# Fitting an antibody Fv to an archaeal OB domain

The site on this OB domain-containing protein from a Theionarchaea archaeon posed a mixed chemical problem. Its strands exposed aromatic and aliphatic side chains beside charged ones, and its loops offered amides and backbone groups. A binder had to cover the greasy surface without leaving buried polar atoms unpaired.

Target sequence: MRWEDNIPVINWRDAHKYYNQYVIVEGTIVDTFNSGNVCFLNFHTDYQYFTAVIFACDFPGFLMSPEVFYCGKKVYIIGIIKEYNGSPEIIVKTPQQIRVIRKGGWLYRLQ

Starting Fv: VH: QVQLLESGAVLARPGTSVKISCKASGFTITRYAMHWVKQRPGQGLEWIGGNYKLKGKPMYDPKFQGRVTITADTSTSTVFMELSSLRSEDTAVYYCARLFRQEFDYWGQGTLVTVSS VL: DIQMTQSPSSLSASVGDRVTITCKASQDIDVYLSWYQQKPEKAPKSLIYYAFILEDGVPSRFSGSGSGTDYTLTISSLQPEDFATYYCLQLATSLLTFGGGTKVEIK

This is the structural model for those sequences.
Amino acid sequence: MRWEDNIPVINWRDAHKYYNQYVIVEGTIVDTFNSGNVCFLNFHTDYQYFTAVIFACDFPGFLMSPEVFYCGKKVYIIGIIKEYNGSPEIIVKTPQQIRVIRKGGWLYRLQ
Amino acid sequence: QVQLLESGAVLARPGTSVKISCKASGFTITRYAMHWVKQRPGQGLEWIGGNYKLKGKPMYDPKFQGRVTITADTSTSTVFMELSSLRSEDTAVYYCARLFRQEFDYWGQGTLVTVSS
Amino acid sequence: DIQMTQSPSSLSASVGDRVTITCKASQDIDVYLSWYQQKPEKAPKSLIYYAFILEDGVPSRFSGSGSGTDYTLTISSLQPEDFATYYCLQLATSLLTFGGGTKVEIK
């Protein structure tokens, strides 16, 4: 999947300013949780901040358990920011929506 | 163990105010949105309001706007709801509840407020 | 402000029956809906979040479905402990709305 050059790149702390907008969110995943039915990729230990959400029906598209693989990684996440009870999130359906940033550039990758 | 312990039942006169407390244990209250829910006898659940970090202030259902104030004291791990200008229709059980992700996952035991003339 | 219309307001059923309860939102809520069970003189108990995900410890006879504006709670085979009142809650904004409730009673 190619990401268009004109898509805004925003910091995870600002996600609540972009409801219903198609954006790229940048940040480090500091905490993760997987219930077996849903996986949360959190950018802060206060879970009222931006979160990426993966539903179990989409787990098969990921090569590894997302909560194990993405924890501690600096990422870009592309999608539409939704508001859920005053908090911003992106529902991630495929691993192509997440790009891991490594030393030397944001497109050093997972693909 | 997560617990929400509410203050005791209140008998109040019309036109006065009531302030209900909800003491939290087993978690850090600043990491969760804390909300209040009303239930009149034999009636359904009504959302009153909740505090939200990212809104910078509590949000209230318009029916309660102007009469309700939700506050928190992080040093005592306690959330409060104050309801003013009490009326007979304010006779109800008042629940505090913790919002985590997409649900109210823990509830207080409820506080009965009786408003009698 | 999002309105939630829950139906039916009450129903009578026997143990073993399939029970279906619906909630309709006045606008698209993107699966941001939860379901609660309340027994007399008790606080509500969470059953389902994200419209279809069971809370830990909730029996598999409970299921949720729906999208957009229309959502359904199903109990596949009603048990004696399931006689209670059920509520949906929309969380698609910072102003939350409960449905009116559905009382499930013994026939």
């Amino acid at each position: 999947m190619r990401w268009e050059d004109n898509i805004p790149v925003i910091n995870w702390r600002d996600a609540h300013k972009y409801y219903n907008q198609y954006v790229i969110v940048e940040g480090t995943i500091v905490d993760t949780f997987n219930s077996g039915n849903v996986c949360f990729l959190n950018f802060h230990t206060d879970y009222q901040y931006f979160t990426a959400v993966i539903f179990a029906c989409d787990f098969p598209g990921f090569l590894m358990s997302p909560e194990v693989f993405y924890c501690g990684k600096k990422v870009y996440i592309i999608g539409i920011i939704k508001e859920y009870n005053g908090s911003p999130e992106i529902i991630v359906k495929t691993p192509q929506q997440i790009r891991v940033i490594r030393k030397g550039g944001w497109l050093y990758r997972l693909q | 163990q997560v617990q929400l312990l509410e203050s005791g039942a209140v008998l109040a006169r019309p036109g006065t105010s009531v302030k209900i407390s909800c003491k939290a244990s087993g978690f850090t209250i600043t990491r969760y949105a804390m909300h209040w829910v009303k239930q009149r006898p034999g009636q359904g659940l009504e959302w009153i309001g909740g505090n939200y970090k990212l809104k910078g202030k509590p949000m209230y259902d318009p029916k309660f706007q102007g009469r309700v104030t939700i506050t928190a004291d992080t040093s005592t791990s306690t959330v409060f709801m104050e309801l003013s200008s009490l009326r007979s229709e304010d006779t109800a059980v008042y629940y505090c509840a913790r919002l985590f992700r997409q649900e109210f996952d823990y509830w207080g035991q409820g506080t009965l407020v009786t408003v009698s003339s | 402000d999002i309105q939630m219309t829950q139906s039916p307001s009450s129903l009578s059923a026997s143990v073993g029956d399939r029970v279906t309860i619906t909630c309709k939102a006045s606008q698209d809520i993107d699966v941001y809906l939860s379901w609660y069970q309340q027994k007399p003189e008790k606080a509500p108990k969470s059953l389902i979040y994200y419209a279809f995900i069971l809370e830990d410890g909730v029996p598999s006879r409970f299921s949720g479905s729906g999208s957009g504006t229309d959502y359904t709670l199903t109990i596949s085979s009603l048990q004696p402990e399931d006689f209670a009142t059920y509520y949906c809650l929309q969380l698609a904004t910072s102003l939350l709305t409960f449905g009116g409730g559905t009382k499930v009673e013994i026939k």

All structures and binding effects described here were computed, and none was measured. Each step modified the incumbent, the best design up to that point. Binder residues carry a VH or VL prefix and are numbered sequentially along each chain; unprefixed residues belong to the target.

## Step 1: VH K55R/VL I53Y/VL T93F

VH K55 formed a salt bridge with E83, VL I53 rested on N37, V38 and F55, and VL T93 grazed the E83–G86 turn. The modelled interface deteriorated sharply, and the starting design stayed. No reliable pose emerged, perhaps because three larger side chains crowded the site.

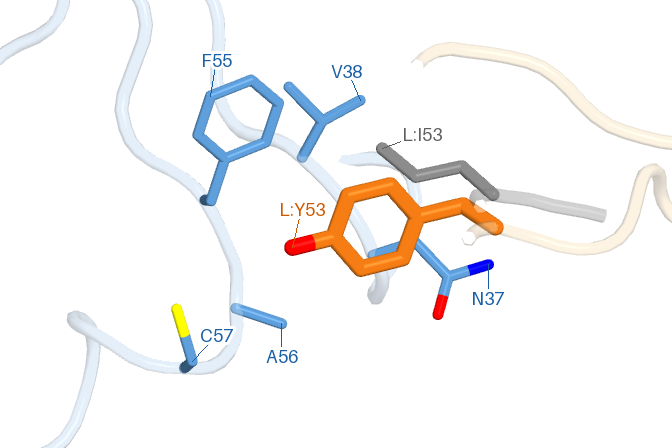
VL I53Y near target N37, V38 and F55, with the old side chain gray, the new one orange and target residues blue. Here and below, any dashes link polar atoms that lie close in one sampled model; the description keeps to bonds found in a majority of the models.

## Step 2: VL Y50R/VL A92W

VL Y50, in CDR-L2, lay against F40, V53, F55 and Y84 and hydrogen-bonded to E89; VL A92 only brushed E83. The variant badly underperformed in silico and could not be placed with confidence. Arginine might pair with E89 but probably suited the hydrophobic patch poorly, and the tryptophan may also have interfered.

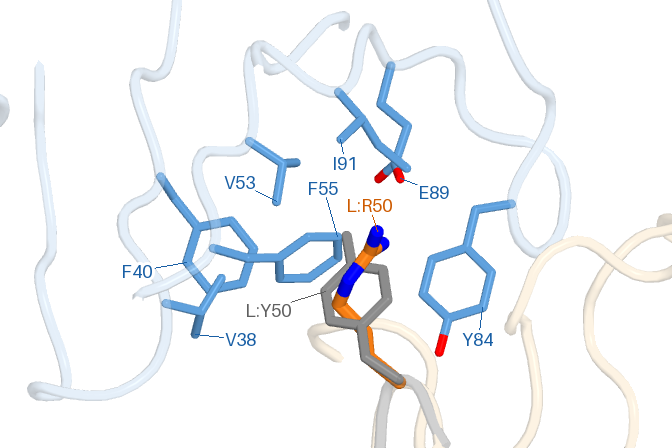
VL Y50R overlaid on the incumbent's pose, among target F40, V53, F55, Y84 and E89.

## Step 3: VH Y32F/VH A33P/VH F100S

In CDR-H1, VH Y32 and VH A33 lightly touched Q48, the latter also N85. VH F100, in CDR-H3, leaned on Y47. The combination was predicted to stabilize the complex greatly and became the incumbent.

The proline packed against Q48, and the serine's backbone hydrogen-bonded to N85. VH R31 and VH R101 gained hydrogen bonds to the target's Y47–Q48 loop, although VH Y52 lost its bond to N85. Removing the phenyl ring may have let CDR-H3 settle closer.

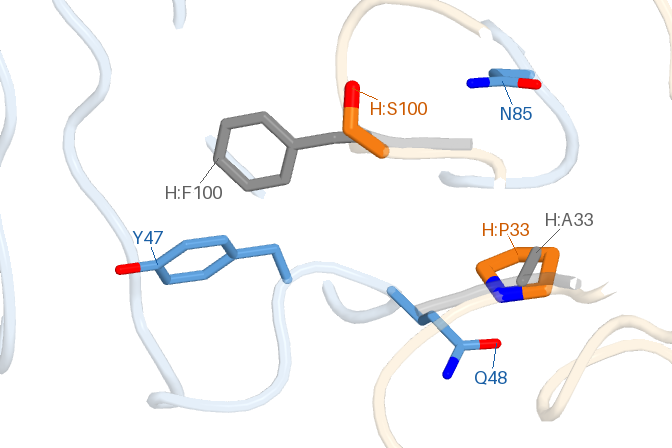
VH A33P and VH F100S with target Y47, Q48 and N85.

## Step 4: VH P58A/VL Y49V/VL A92Y

VH P58 had no persistent contact, framework residue VL Y49 covered V38, and VL A92 skimmed E83. The modelled interface improved, and all three substitutions were carried forward.

The new side chains made little contact, but VL L54 gained a backbone hydrogen bond to N37, and VL T93 paired backbone to backbone with E83. The benefit was probably indirect, through loop positioning.

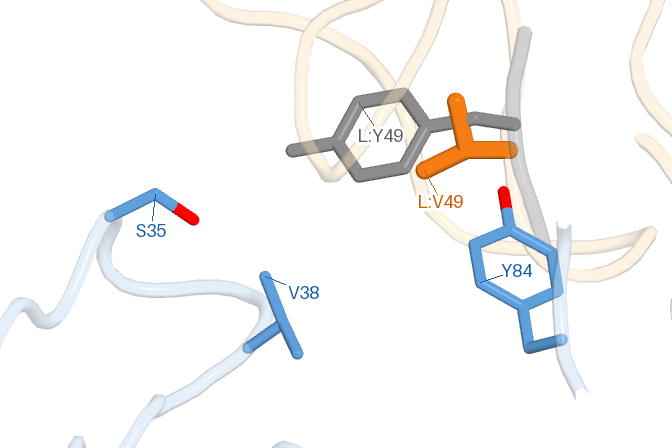
VL Y49V near target S35, V38 and Y84.

## Step 5: VH L54I/VL Y50F/VL D56R

VH L54, in CDR-H2, nestled among H16, Y49 and P88. VL Y50 held the aromatic patch and E89, while VL D56 had no steady partner. The set was predicted to destabilize the complex severely and gave no dependable pose. Losing the hydroxyl that served E89 was one plausible cause, and isoleucine's different branching another.

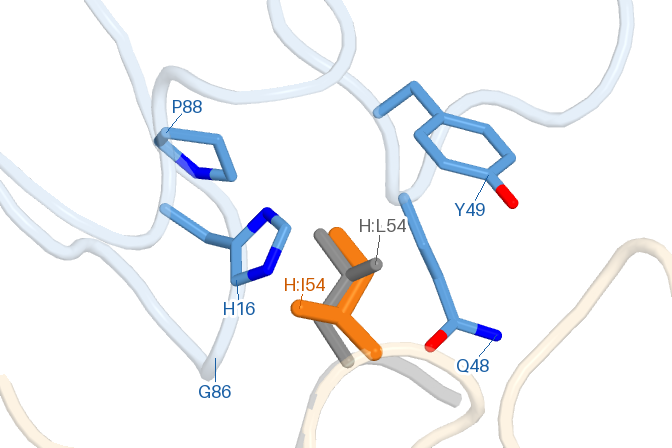
VH L54I beside target H16, Y49 and P88.

## Step 6: VH R101S/VL L91I

VH R101 packed against Y47, hydrogen-bonded to the backbone of Y47, Y49 and P88, and formed a salt bridge with E89. VL L91, in CDR-L3, touched Y84 and N85 and paired with the N85 backbone. This pair underperformed heavily in silico, leaving the binding mode unresolved. Serine presumably lacked the reach and charge to sustain the arginine's network, though the isoleucine may have contributed.

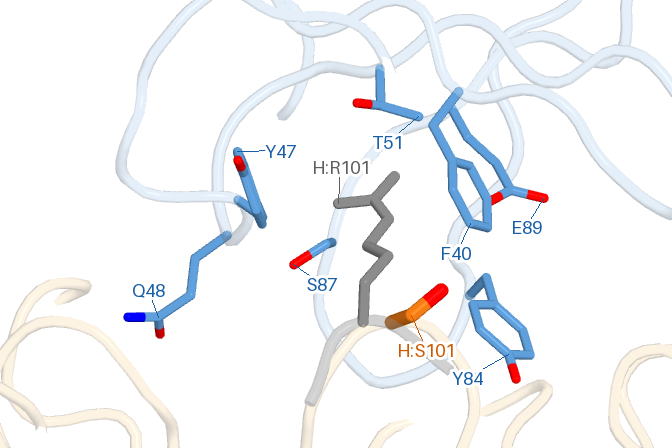
VH R101S overlaid on the incumbent's pose, with target F40, Y47, Y84 and E89.

## Step 7: VH R31K/VH F32Y/VH P33A

VH R31 contacted D46 and bonded to Q48 through its backbone; VH F32 brushed Q48, and VH P33 packed against it. The modelled interface was essentially unchanged, so the incumbent stayed.

Lysine kept both arginine contacts, the tyrosine reached Y47, and the alanine only grazed Q48. Because two substitutions from step 3 were undone at no evident cost, VH F100S looked the likeliest source of that gain.

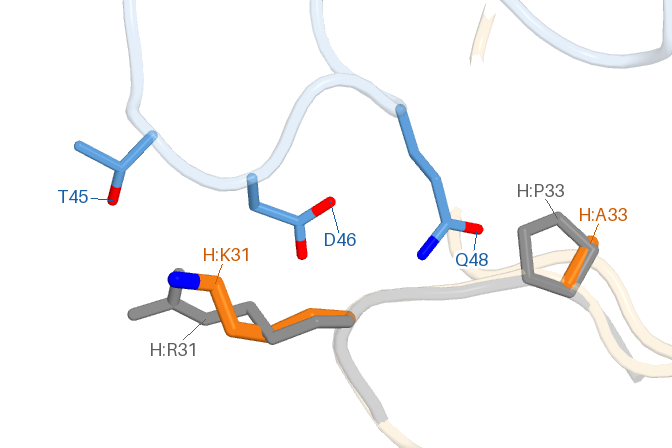
VH R31K and VH P33A near target T45, D46 and Q48.

## Step 8: VL Y32F/VL D56N

VL Y32, in CDR-L1, lay across K82, E83, Y84 and E89 and hydrogen-bonded to E89. VL D56 made no lasting contact. Strong destabilization of the complex was predicted.

Phenylalanine retained only K82 and Y84, VL T93 lost its hold on E83, and the asparagine skimmed S35 and N37. The missing hydroxyl was the likelier cause, since a bare ring cannot donate a conventional hydrogen bond to a carboxylate.

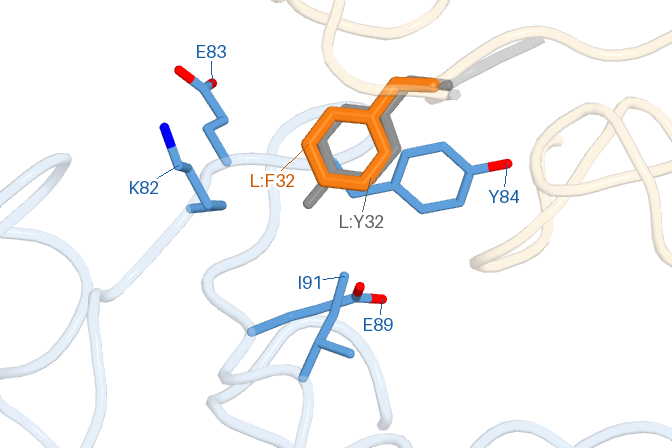
VL Y32F with target K82, E83, Y84 and E89.

## Step 9: VH R31W/VH K53N/VL Y50N

VH R31 touched D46 and Q48. VH K53 formed a salt bridge with D46 and contacted Q48 and Y49, while VL Y50 linked the aromatic patch to E89. In silico, the variant underperformed by a wide margin, with no credible placement. Removing two positive charges near D46 and a central ring offered several inseparable explanations.

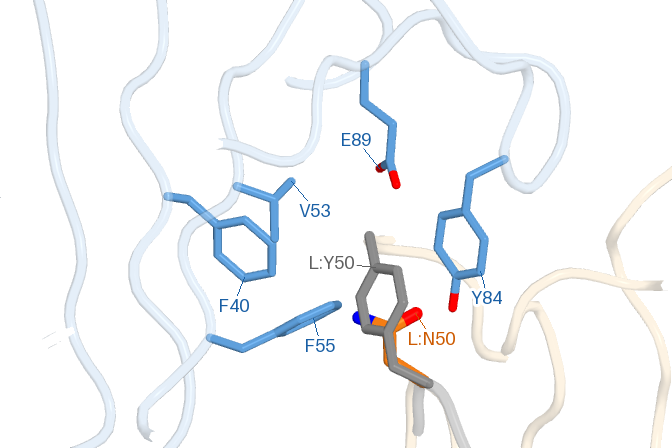
VL Y50N overlaid on the incumbent's pose, facing target F40, F55, Y84 and E89.

## Step 10: VH R31K/VH P33A/VH K55Y

VH R31 and VH P33 met the D46–Q48 loop, and VH K55 paired with E83. The modelled interface deteriorated greatly.

The tyrosine hydrogen-bonded to Y19, E83 and the G86 backbone, but the lysine and alanine barely reached the target, and VH T30 lost its bond to Q48. Both CDR-H1 substitutions had been tolerated in step 7, so suspicion fell on VH K55Y: its neutral hydrogen bonds apparently did not compensate for the salt bridge and loosened neighbouring contacts.

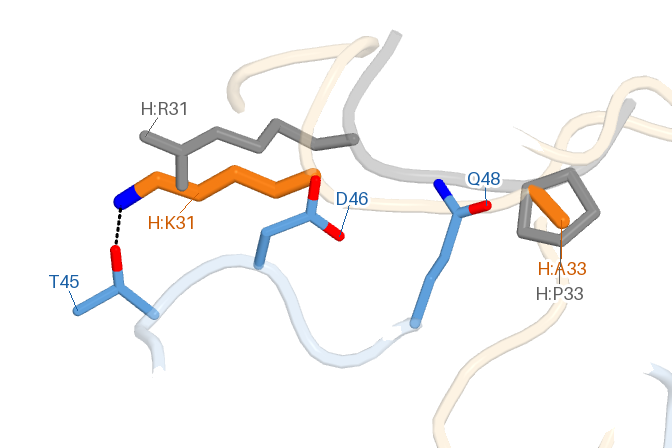
VH R31K and VH P33A alongside target T45, D46 and Q48.

## Step 11: VH R101I/VL Y32F/VL S94K

VH R101 and VL Y32 both engaged E89, and VL S94 lightly touched E83 and G86. A large destabilization was predicted, and the pose became uncertain. Taking two partners from one carboxylate probably mattered, consistent with steps 6 and 8.

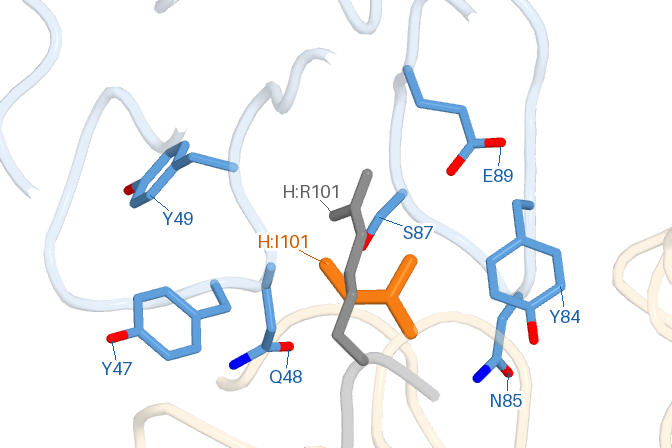
VH R101I overlaid on the incumbent's pose, near target Y47, Y49 and E89.

## Step 12: VL I53P/VL L54H

VL I53 covered N37, V38 and F55, and the VL L54 backbone bonded to N37. The variant underperformed drastically in silico and found no convincing pose. Proline, which restricts the backbone and lacks an amide hydrogen, may have distorted CDR-L2; the histidine's role was unclear.

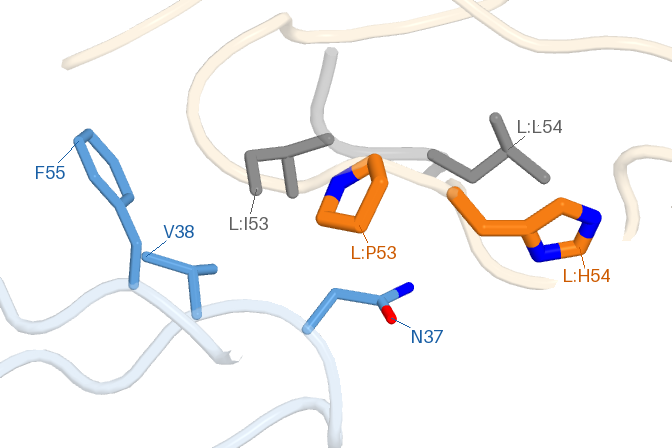
VL I53P and VL L54H overlaid on the incumbent's pose, beside target N37, V38 and F55.

## Step 13: VH Y52S/VL F52K/VL L91F

VH Y52 rested on N85 and G86, VL F52 on F55, and VL L91 on Y84 and N85. Deterioration of the modelled interface was severe, and no trustworthy pose remained. Two aromatic contacts were removed and bulk was added beside Y84, any of which could have been responsible.

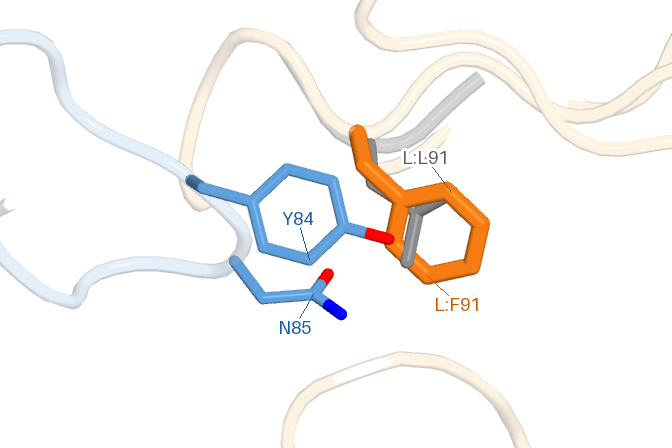
VL L91F next to target Y84 and N85.

## Step 14: VH L54Q/VH R101L/VL T93D

VH L54 sat among H16, Y49 and P88, VH R101 held its polar network, and VL T93 paired with the backbone of E83, N85 and G86. These substitutions were predicted to destabilize the complex greatly, with no well-defined pose. Leucine could not replace the arginine's hydrogen bonds, aspartate may have repelled E83, and glutamine put a polar group into a packing site.

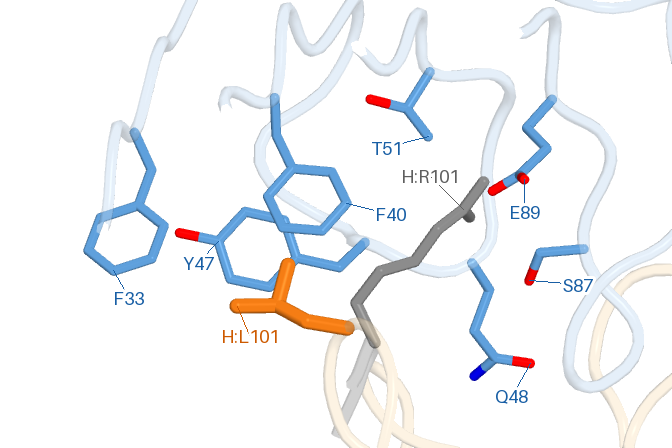
VH R101L among target F40, Y47, T51 and E89.

## Step 15: VL V49Y/VL F52N/VL L91M

VL V49 brushed Y84, VL F52 packed against F55, and VL L91 contacted Y84 and N85. The trio substantially underperformed the incumbent in silico.

Methionine preserved the leucine's contacts and the tyrosine touched the target only lightly, while asparagine lost F55. The VL L54–N37 and VL T93–E83 bonds also vanished. Uncovering F55 was a plausible cause, though not an isolated one.

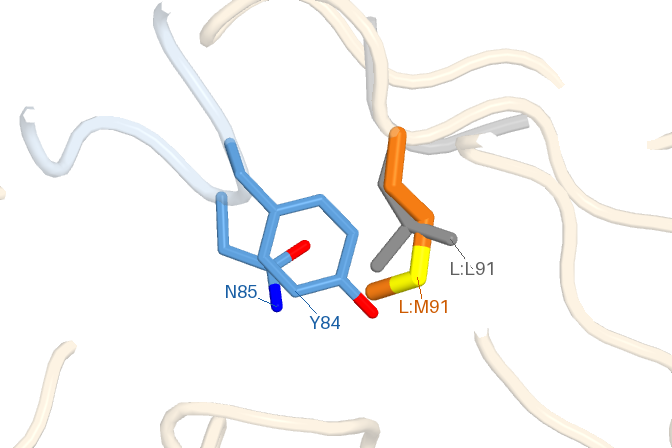
VL L91M against target Y84 and N85.

## Step 16: VH F104S/VL V49Y

VH F104, in CDR-H3, had no steady target contact, and VL V49 grazed Y84. The pair outperformed the incumbent in silico and replaced it.

The tyrosine again covered V38. The serine stayed off the target, yet VH H35, VH Y52 and the VH L99 backbone all gained hydrogen bonds to N85, while VH Q102 lost one to Y84. A smaller side chain may have let the VH loops rearrange around N85, but the two substitutions' shares were unknown.

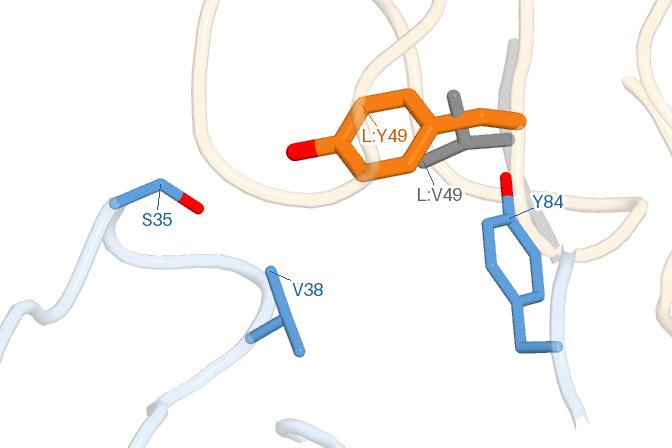
VL V49Y near target S35, V38 and Y84.

## Step 17: VH H35Y/VL Y49L

VH H35 hydrogen-bonded to N85, and VL Y49 lay on V38. The predicted stability of the complex hardly moved, and the incumbent was kept.

The new tyrosine maintained the N85 bond, while leucine left V38. VL L54 regained its bond to N37, but VH L99 and VH R101 each lost a hydrogen bond, so gains and losses may have cancelled.

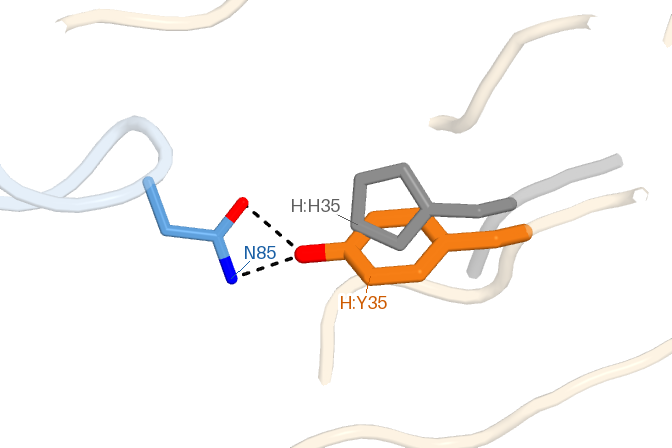
VH H35Y with target N85.

## Step 18: VL Y32D/VL Y50Q/VL F52M

VL Y32 and VL Y50 both packed against Y84 and bonded to E89, and VL F52 touched F55. The modelled interface deteriorated steeply, leaving no reliable pose. Stripping three rings from the aromatic face and placing an acid near E89 probably harmed both packing and electrostatics.

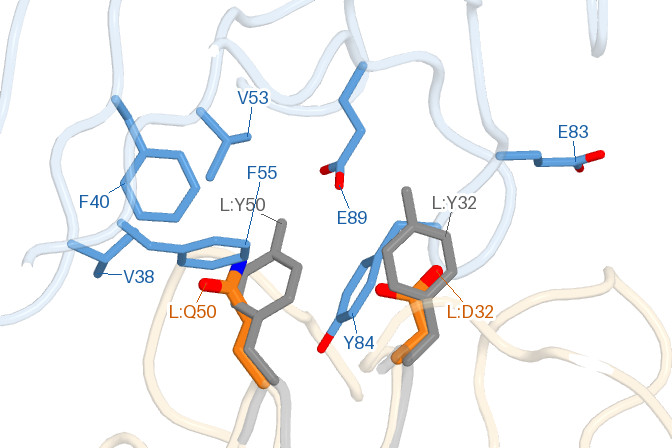
VL Y32D and VL Y50Q overlaid on the incumbent's pose, with target F40, F55, Y84 and E89.

## The resulting design

The step 16 design was the best overall. It far outperformed the start in silico and had a confidently predicted interface, carrying VH Y32F/VH A33P/VH P58A/VH F100S/VH F104S/VL A92Y.

Final Fv: VH: QVQLLESGAVLARPGTSVKISCKASGFTITRFPMHWVKQRPGQGLEWIGGNYKLKGKAMYDPKFQGRVTITADTSTSTVFMELSSLRSEDTAVYYCARLSRQESDYWGQGTLVTVSS VL: DIQMTQSPSSLSASVGDRVTITCKASQDIDVYLSWYQQKPEKAPKSLIYYAFILEDGVPSRFSGSGSGTDYTLTISSLQPEDFATYYCLQLYTSLLTFGGGTKVEIK

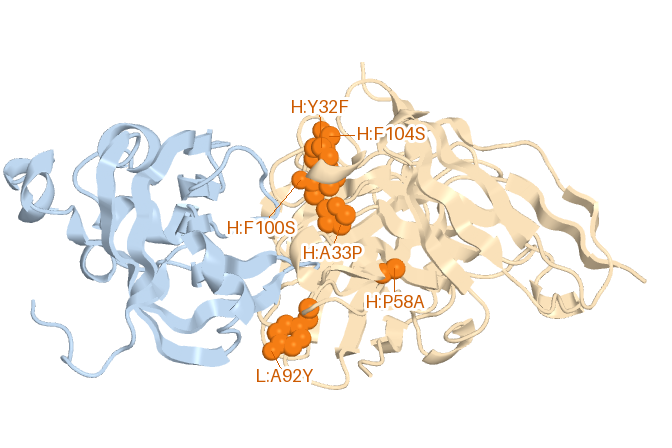
The whole final complex, with the target pale blue, the binder pale orange and side chains that differ from the start as orange spheres.

## What the target wanted

The predictions favored surrounding E89 with VH R101 and the hydroxyls of VL Y32 and VL Y50, with the arginine also bonding to target backbone. The hydrophobic face of V38, F40, V53, F55 and Y84 suited the rings of VL Y50 and VL F52 and the aliphatic VL I53 and VL L91. VH L54 supplied nonpolar packing near P88.

Around that core, the models preferred lysines at VH 53 and VH 55 opposite D46 and E83, and hydrogen-bond partners for N85 from VH H35, VH Y52 and the CDR3 backbones. Serines at VH 100 and VH 104 accompanied improvements, while VH 31–33, VH 35 and VL 49 accepted some variation.

The changes to avoid were removing an E89 partner, neutralizing those lysines, or putting polar side chains over F55. Every such variant fared far worse in prediction, although each carried other substitutions, so these position-by-position preferences remained inferences.